The chemical problem at this site is how to cover exposed nonpolar side chains, including tryptophan, valine and isoleucine, while satisfying the aspartates and glutamates around them. Burying a carboxylate is costly unless something replaces its water. The target is a DUF4178 domain-containing protein from Micromonosporaceae, possibly just one domain of it, and the binder is a nanobody.

Target: MVPSWEGSLLAGTVAWRILRASQEGQRMPRMHDTQPLYLLTVECYEFVDDGWPPWVKARLVDADGNTWHFAEKTPMFFDQDEPTGSTPLPVMGNGRCEILQSGLDSQGNEILVVRAEVEAIEDDICEFRVRPEQIAGRWNA

Starting nanobody: QVQLVESGGGLVQAEGSLRLSCLVSGDVPELLQAGWYRQAPGKQREFVARIDFVGITKYADSVRGRFTISKDNSKKTLYLQMGSLQPEDTAVYYCRLRYRGIYWGQGTQVTVSS

In silico complex, binder last:
């Protein structure tokens, strides 16, 4: 059963955390294709190594000030102008994500709960609380 | 080609200690995320511990305070120091590496006698 957006508005990360914990060691399945995808801005700050194809380390500072790290091949963050081993870093990249809900935090600031296509290194999680300005736009495949 | 080889398993009495090692061979300059999982007979494989390239560690609740994960990037080796072992820790222990994909070792048996 696909988790309902309506069922997750107030406790929106609980069902996805349960699903993610049960899938430890596997990549999270891609979201249903009928959902619009957006671009979550991440800072790509270091190449993983000098191998081919290029892989980059990236970071995201979420709405709560927590930093999350990623390591992925460059097409995960760049549709065009992919950095190469000689490209000075950092550069900003964009990971695809789905917006699960929107609202306000406890201080009245706007937030979005997103599910990214990539998993953070720290906890293999893919759901994040982010600010609207961290969404660069809609992804147009 | 990336391969992971576990060692250090064996038979130990309850309350004893073991140190597991996982040697990573192949062209792996950095262990991006590496960890240990275990599988007891008739049970599903379960997470034990992991460490990432930032240095953050995570532990299953059942081993927190008794096990310590560490890595040595220069030796391409992941370690699990296991203390205060109990019979419930008996399992095959597997090394897992995340680096341009996910790799698993073949496992090393740990048996804790009561």
């Amino acid at each position: 059963m696909v988790p309902s957006w309506e069922g997750s508005l107030l406790a929106g990360t609980v069902a996805w955390r349960i699903l993610r914990a049960s899938q430890e060691g596997q990549r999270m399945p891609r979201m249903h294709d009928t959902q619009p995808l957006y671009l979550l801005t991440v800072e790509c700050y270091e190449f993983v190594d000098d191998g081919w194809p290029p892989w980059v380390k990236a970071r995201l500072v979420d709405a709560d000030g927590n930093t999350w790290h990623f390591a992925e091949k460059t097409p995960m963050f760049f549709d065009q102008d992919e950095p190469t081993g000689s490209t000075p870093l950092p550069v900003m990249g964009n990971g695809r994500c789905e917006i699960l809900q929107s609202g306000l935090d406890s201080q009245g600031n706007e937030i979005l709960v997103v599910r990214a296509e990539v998993e953070a290194i720290e906890d293999d999680i893919c759901e994040f609380r982010v600010r609207p300005e961290q969404i660069a736009g809609r992804w147009n495949a | 080609q990336v391969q992971l080889v576990e060692s250090g398993g064996g038979l130990v009495q309850a309350e004893g200690s073991l140190r597991l090692s996982c040697l990573v061979s192949g062209d792996v300059p950095e262990l991006l995320q590496a960890g240990w999982y275990r599988q007891a007979p008739g049970k599903q494989r379960e997470f034990v511990a992991r460490i990432d390239f930032v240095g953050i560690t995570k532990y299953a609740d059942s081993v927190r305070g008794r096990f310590t994960i560490s890595k040595d990037n220069s030796k391409k080796t992941l370690y699990l120091q296991m203390g205060s072992l109990q019979p419930e820790d008996t399992a095959v222990y597997y090394c897992r590496l995340r680096y341009r994909g996910i790799y698993w070792g073949q496992g090393t048996q740990v048996t804790v006698s009561s």

All structures and effects here come from computation, not experiment. Numbering runs sequentially along each chain and follows no antibody scheme. Each variant is compared with the current lead, initially the starting nanobody.

Following R96P and Y99E, the target is predicted to be bound far worse. In the binder's CDR3, Arg96 only grazes target Asp124, while Tyr99 rests against target Val48 and Asp49 and hydrogen-bonds to the latter. The variant has no reliable pose. Glutamate may be repelled by Asp49, or proline may distort the base of the loop.

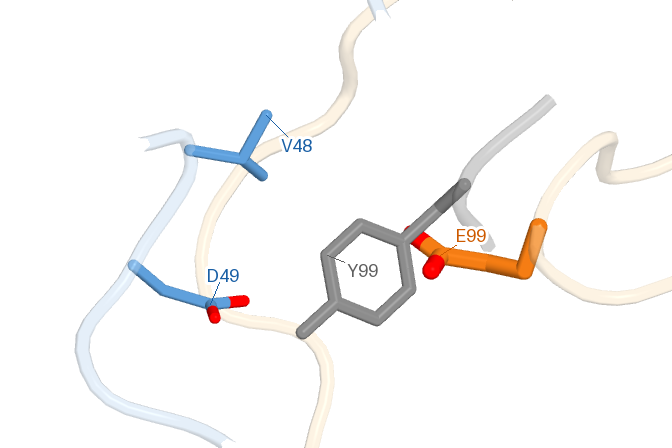
Y99E overlaid on the earlier pose near target Val48 and Asp49, with the old side chain gray, the new one orange and target residues blue. Dashes in these pictures mark polar contacts in a single prediction; the text counts only contacts that most of the models share.

The variant with L32M and R50N is predicted to be strongly affinity-lowering. Leu32 in CDR1 sits against target Val48 and Ala71, and Arg50 in CDR2 forms salt bridges with target Asp123 and Asp124. No dependable complex emerges, so disturbed packing and lost charge pairing both remain possible causes.

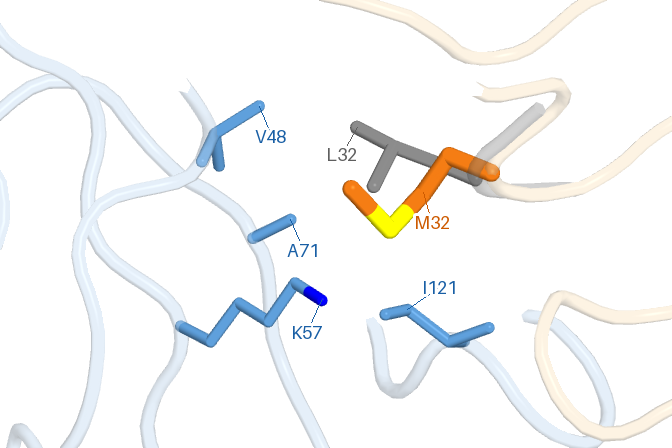
L32M beside target Val48, Lys57, Ala71 and Ile121.

Given R98K and R100K, binding is expected to improve. In CDR3, Lys98 keeps the salt bridge to target Asp124 and trades the one with Glu72 for one with Glu119. Lys100 holds on to target Asp49 and Trp55 but loses arginine's backbone hydrogen bonds, while binder Gln33 gains packing against target Ile121. Neither substitution can be credited alone, and both enter the current lead.

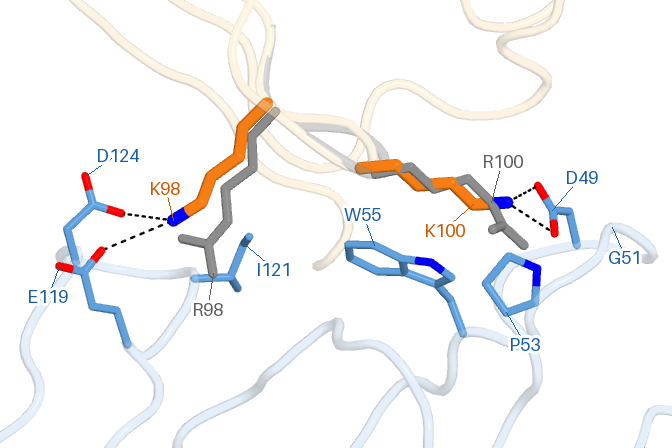
R98K and R100K among target Asp49, Trp55, Glu119, Ile121 and Asp124.

If the binder is given Q33S and K100R, it is predicted to bind far worse. Gln33 in CDR1 hydrogen-bonds to target Asp124 and the Ile121 backbone, whereas serine, probably too short, makes no lasting contact. Binder Lys98 also loses its salt bridges. Arg100 recovers its bonds to the backbone of target Gly51 and Pro53, apparently without making up the difference.

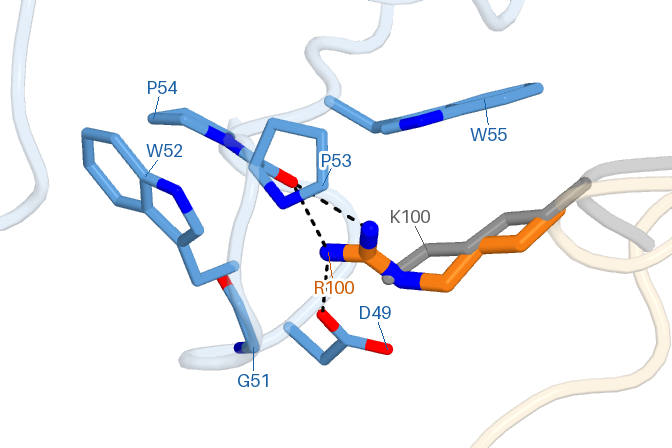
K100R beside target Asp49, Gly51, Pro53 and Trp55.

Following F53I and Y99L, modelled binding is far weaker than the current lead's. Phe53 in CDR2 lies against target Lys57, His69, Phe70 and Ile121, a surface that may suit a flat ring better than a branched chain. Leucine also cannot reproduce binder Tyr99's hydrogen bond to target Asp49. The variant cannot be placed reliably, so both explanations are inferences.

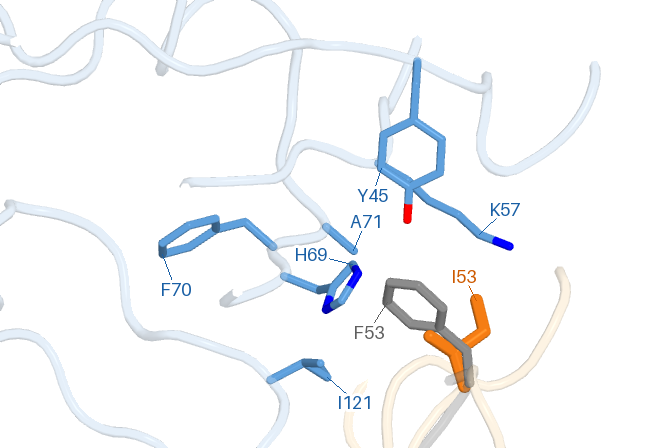
F53I overlaid on the earlier pose near target Lys57, His69, Phe70 and Ile121.

The combination of P29I and K98Y is computed to be affinity-enhancing. Position 29 in CDR1 stays peripheral, brushing target Val48 as well as Asp49. Binder Tyr98 gives up lysine's salt bridges, but hydrogen-bonds to the backbone of target Ala71 and leans on Ile121. This suggests that position 98 needs no positive charge despite its acidic neighbours. Both substitutions are carried forward.

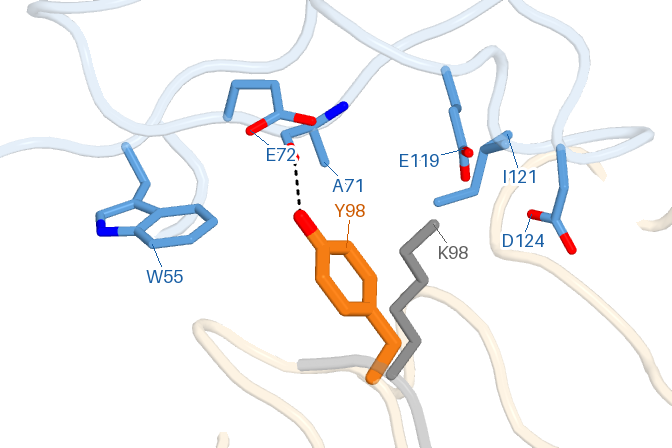
K98Y among target Ala71, Glu119, Ile121 and Asp124.

Given V54A and K100R, the expectation is diminished binding. Val54 in CDR2 presses against target His69, which alanine hardly reaches. Arg100 adds hydrogen bonds to the backbone of target Trp52 and Pro53, and binder Tyr98 gains contact with target Trp55. The lost valine packing may outweigh these gains.

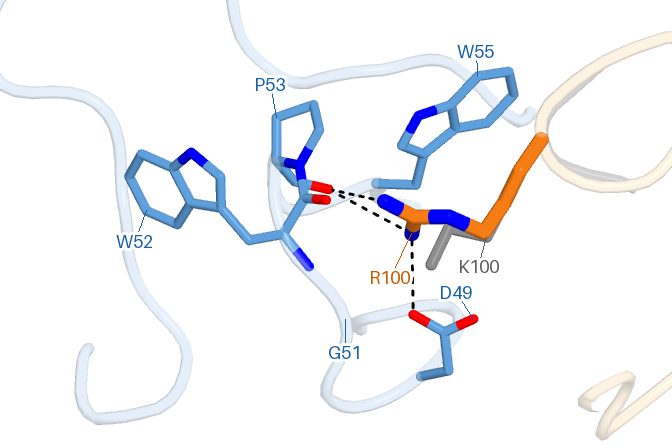
K100R near target Asp49, Trp52, Pro53 and Trp55, with the old binder overlaid on the new pose.

If the binder receives F53Y and K58P, it is expected to bind worse. Tyr53 keeps the ring contacts and adds hydrogen bonds to target Tyr45 and the Phe70 backbone. However, proline removes the salt bridge from CDR2 Lys58 to target Asp123, and binder Tyr99 loses its bond to target Asp49. Those losses could explain the result, so tyrosine itself is not ruled out.

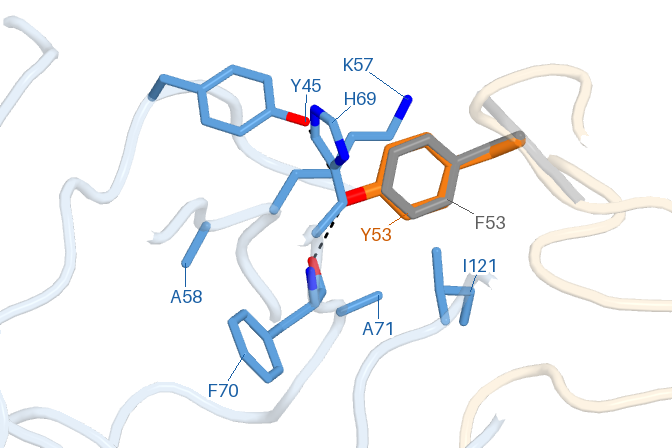
F53Y among target Tyr45, Lys57, His69, Phe70 and Ile121.

Following I56Q and Y98F, the target is predicted to be bound about as well as by the current lead, which stays in place. Gln56 in CDR2 still touches target Glu122 and adds a bond to its backbone. Phe98 lacks the hydroxyl for bonding to target Ala71, but contacts Trp55 and Ile121. The pose shifts and binder Leu32 leaves Ala71, so gains and losses may cancel.

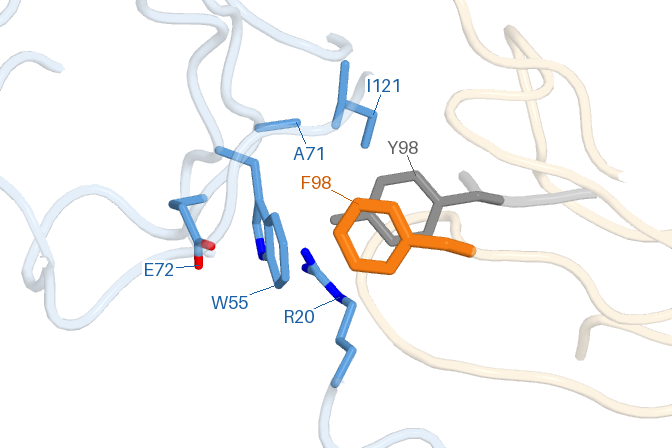
Y98F beside target Trp55, Ala71, Glu72 and Ile121.

The variant carrying F53I and Y98Q comes out as sharply affinity-lowering in the prediction. It removes two binder rings that both rest on target Ile121, and no trustworthy pose results. Loss of aromatic packing is a plausible cause.

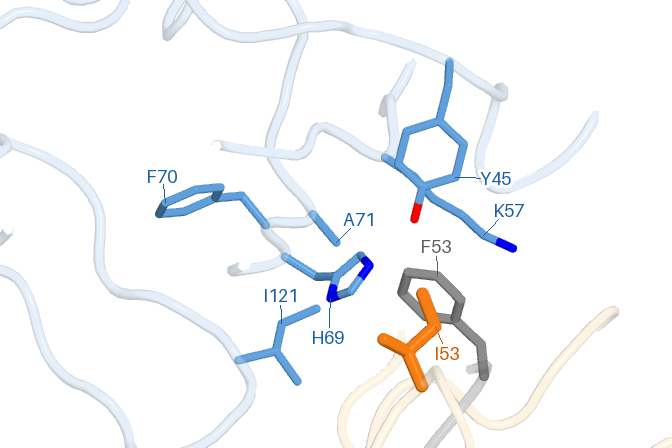
F53I beside target Lys57, His69 and Ile121.

Given F53I and K100L, binding is expected to be greatly diminished. Besides the missing ring, leucine cannot replace the salt bridge between binder Lys100 and target Asp49. The geometry is again uncertain. Isoleucine at 53 is a recurring suspect, but always in company with another substitution.

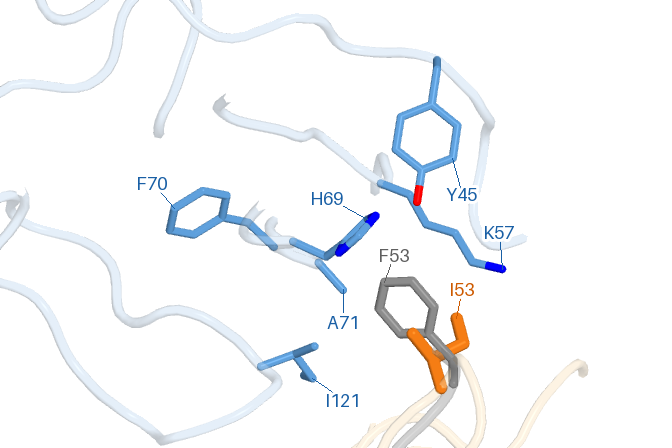
F53I superimposed on the earlier pose among target Tyr45, Lys57, His69 and Ile121.

If the binder is given R50N and I56F, its predicted binding is essentially unchanged, and neither is kept. Asn50 abandons arginine's contacts with target Glu122, Asp123 and Asp124. Phe56 spreads over Glu122 and Asp123, and binder Val54 and Lys58 add packing on that loop, which may compensate. Arg50 is therefore dispensable in this setting, although the earlier pairing of R50N with L32M fares badly.

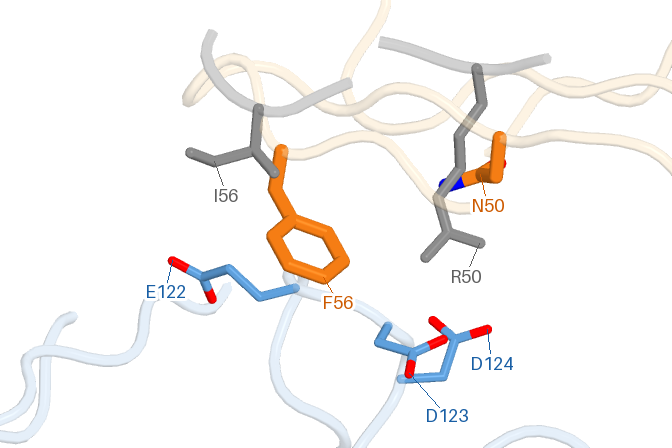
R50N and I56F along target Glu122, Asp123 and Asp124.

Following Y98H and K100R, the target is expected to be bound less well. His98 touches target Trp55 but lacks tyrosine's bond to Ala71 and its packing on Ile121, and binder Leu32 also loses Ala71. Arg100 again reaches the backbone of target Trp52 and Pro53, which seems insufficient to offset this.

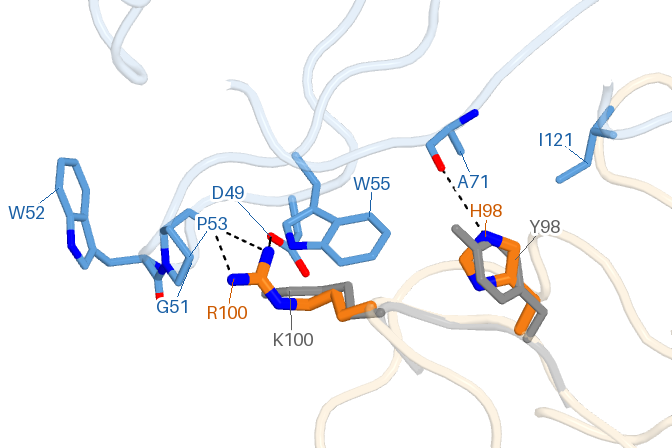
Y98H and K100R among target Asp49, Trp52, Pro53, Trp55, Ala71 and Ile121.

The variant with I56T and K100R is modelled as affinity-enhancing. Thr56 contacts target Glu122 as isoleucine does, and a smaller polar group may suit that acidic loop. Arg100 keeps target Asp49 and Trp55 while adding packing on Gly51 and backbone bonds to Trp52 and Pro53. Binder Tyr98 gains contact with target Trp55 and a hydrogen bond to Glu72. Both substitutions join the current lead, and since K100R also occurs in poorer variants, its partner seems to matter.

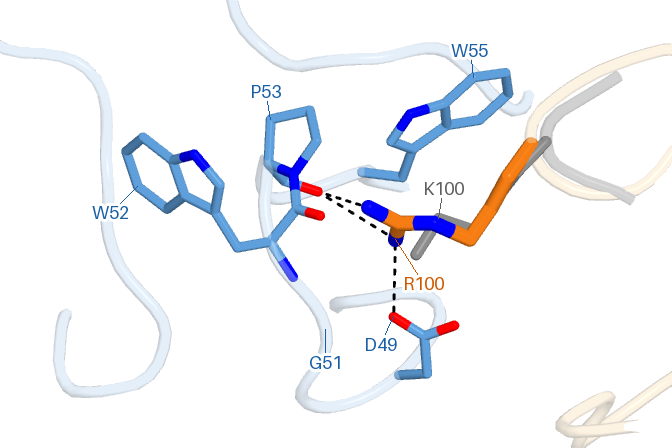
K100R against target Asp49, Gly51, Trp52, Pro53 and Trp55.

Given L32F and F53L, computed binding falls steeply, with no credible pose. Phenylalanine may be too bulky where binder Leu32 meets target Val48 and Ala71, and leucine may fit poorly where binder Phe53 meets target Lys57, His69 and Ile121.

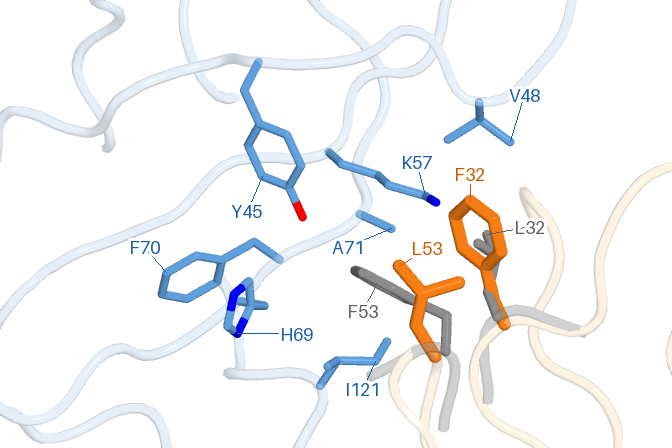
L32F and F53L overlaid on the earlier pose near target Val48, Lys57, His69, Ala71 and Ile121.

If the binder takes Y99N and R100I, it is predicted to bind far worse. Both original residues engage target Asp49. Isoleucine offers neither arginine's charge nor its side-chain hydrogen bonds, and asparagine probably covers target Val48 poorly, though there is no settled pose to confirm this.

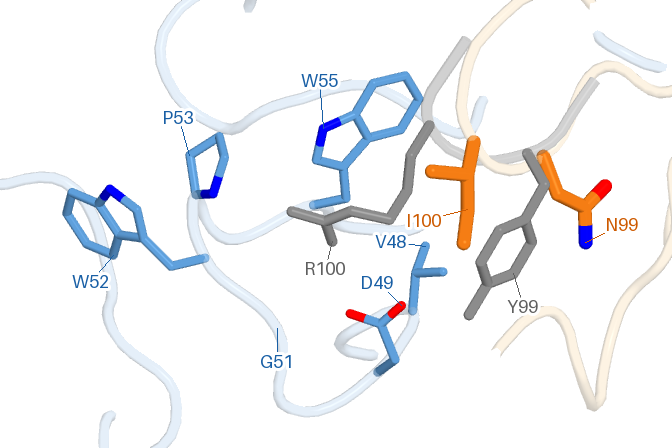
Y99N and R100I overlaid on the earlier pose near target Val48, Asp49, Trp52, Pro53 and Trp55.

The best design overall is the one reached with I56T and K100R. It differs from the start by P29I, I56T and R98Y, with position 100 back at arginine. It is predicted to bind far better than the starting nanobody, and its interface is modelled with confidence.

Final nanobody: QVQLVESGGGLVQAEGSLRLSCLVSGDVIELLQAGWYRQAPGKQREFVARIDFVGTTKYADSVRGRFTISKDNSKKTLYLQMGSLQPEDTAVYYCRLYYRGIYWGQGTQVTVSS

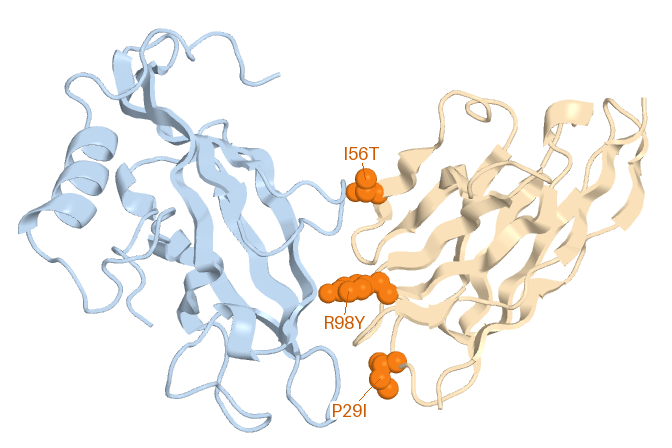
The final complex, with the target pale blue, the binder pale orange and side chains that differ from the start as orange spheres.

For this target, the predictions favor aromatic packing combined with well-placed polar groups. Binder Phe53 covers target Lys57, His69 and Ile121, while Tyr98 lies against target Trp55, Ala71 and Ile121 and bonds to Glu72 and the Ala71 backbone. Binder Leu32 and Val54 supply medium-sized nonpolar contacts. Target Asp49 is best served by binder Tyr99 and a positive residue at 100, where arginine also reaches the target backbone. Along the target loop from Ile121 to Asp124, the favored binder residues are Gln33 for hydrogen bonding and Lys58 for charge pairing, with more latitude at 50 and 56.

The predictions disfavor variants that put aliphatic residues at binder position 53, replace Leu32 or Tyr99, remove the charge at 100, shorten 33 or 54, put histidine or glutamine at 98, or introduce proline at 58 or 96. All substitutions come in pairs, so these are inferred preferences, best supported where a pattern recurs, as with the ring at 53.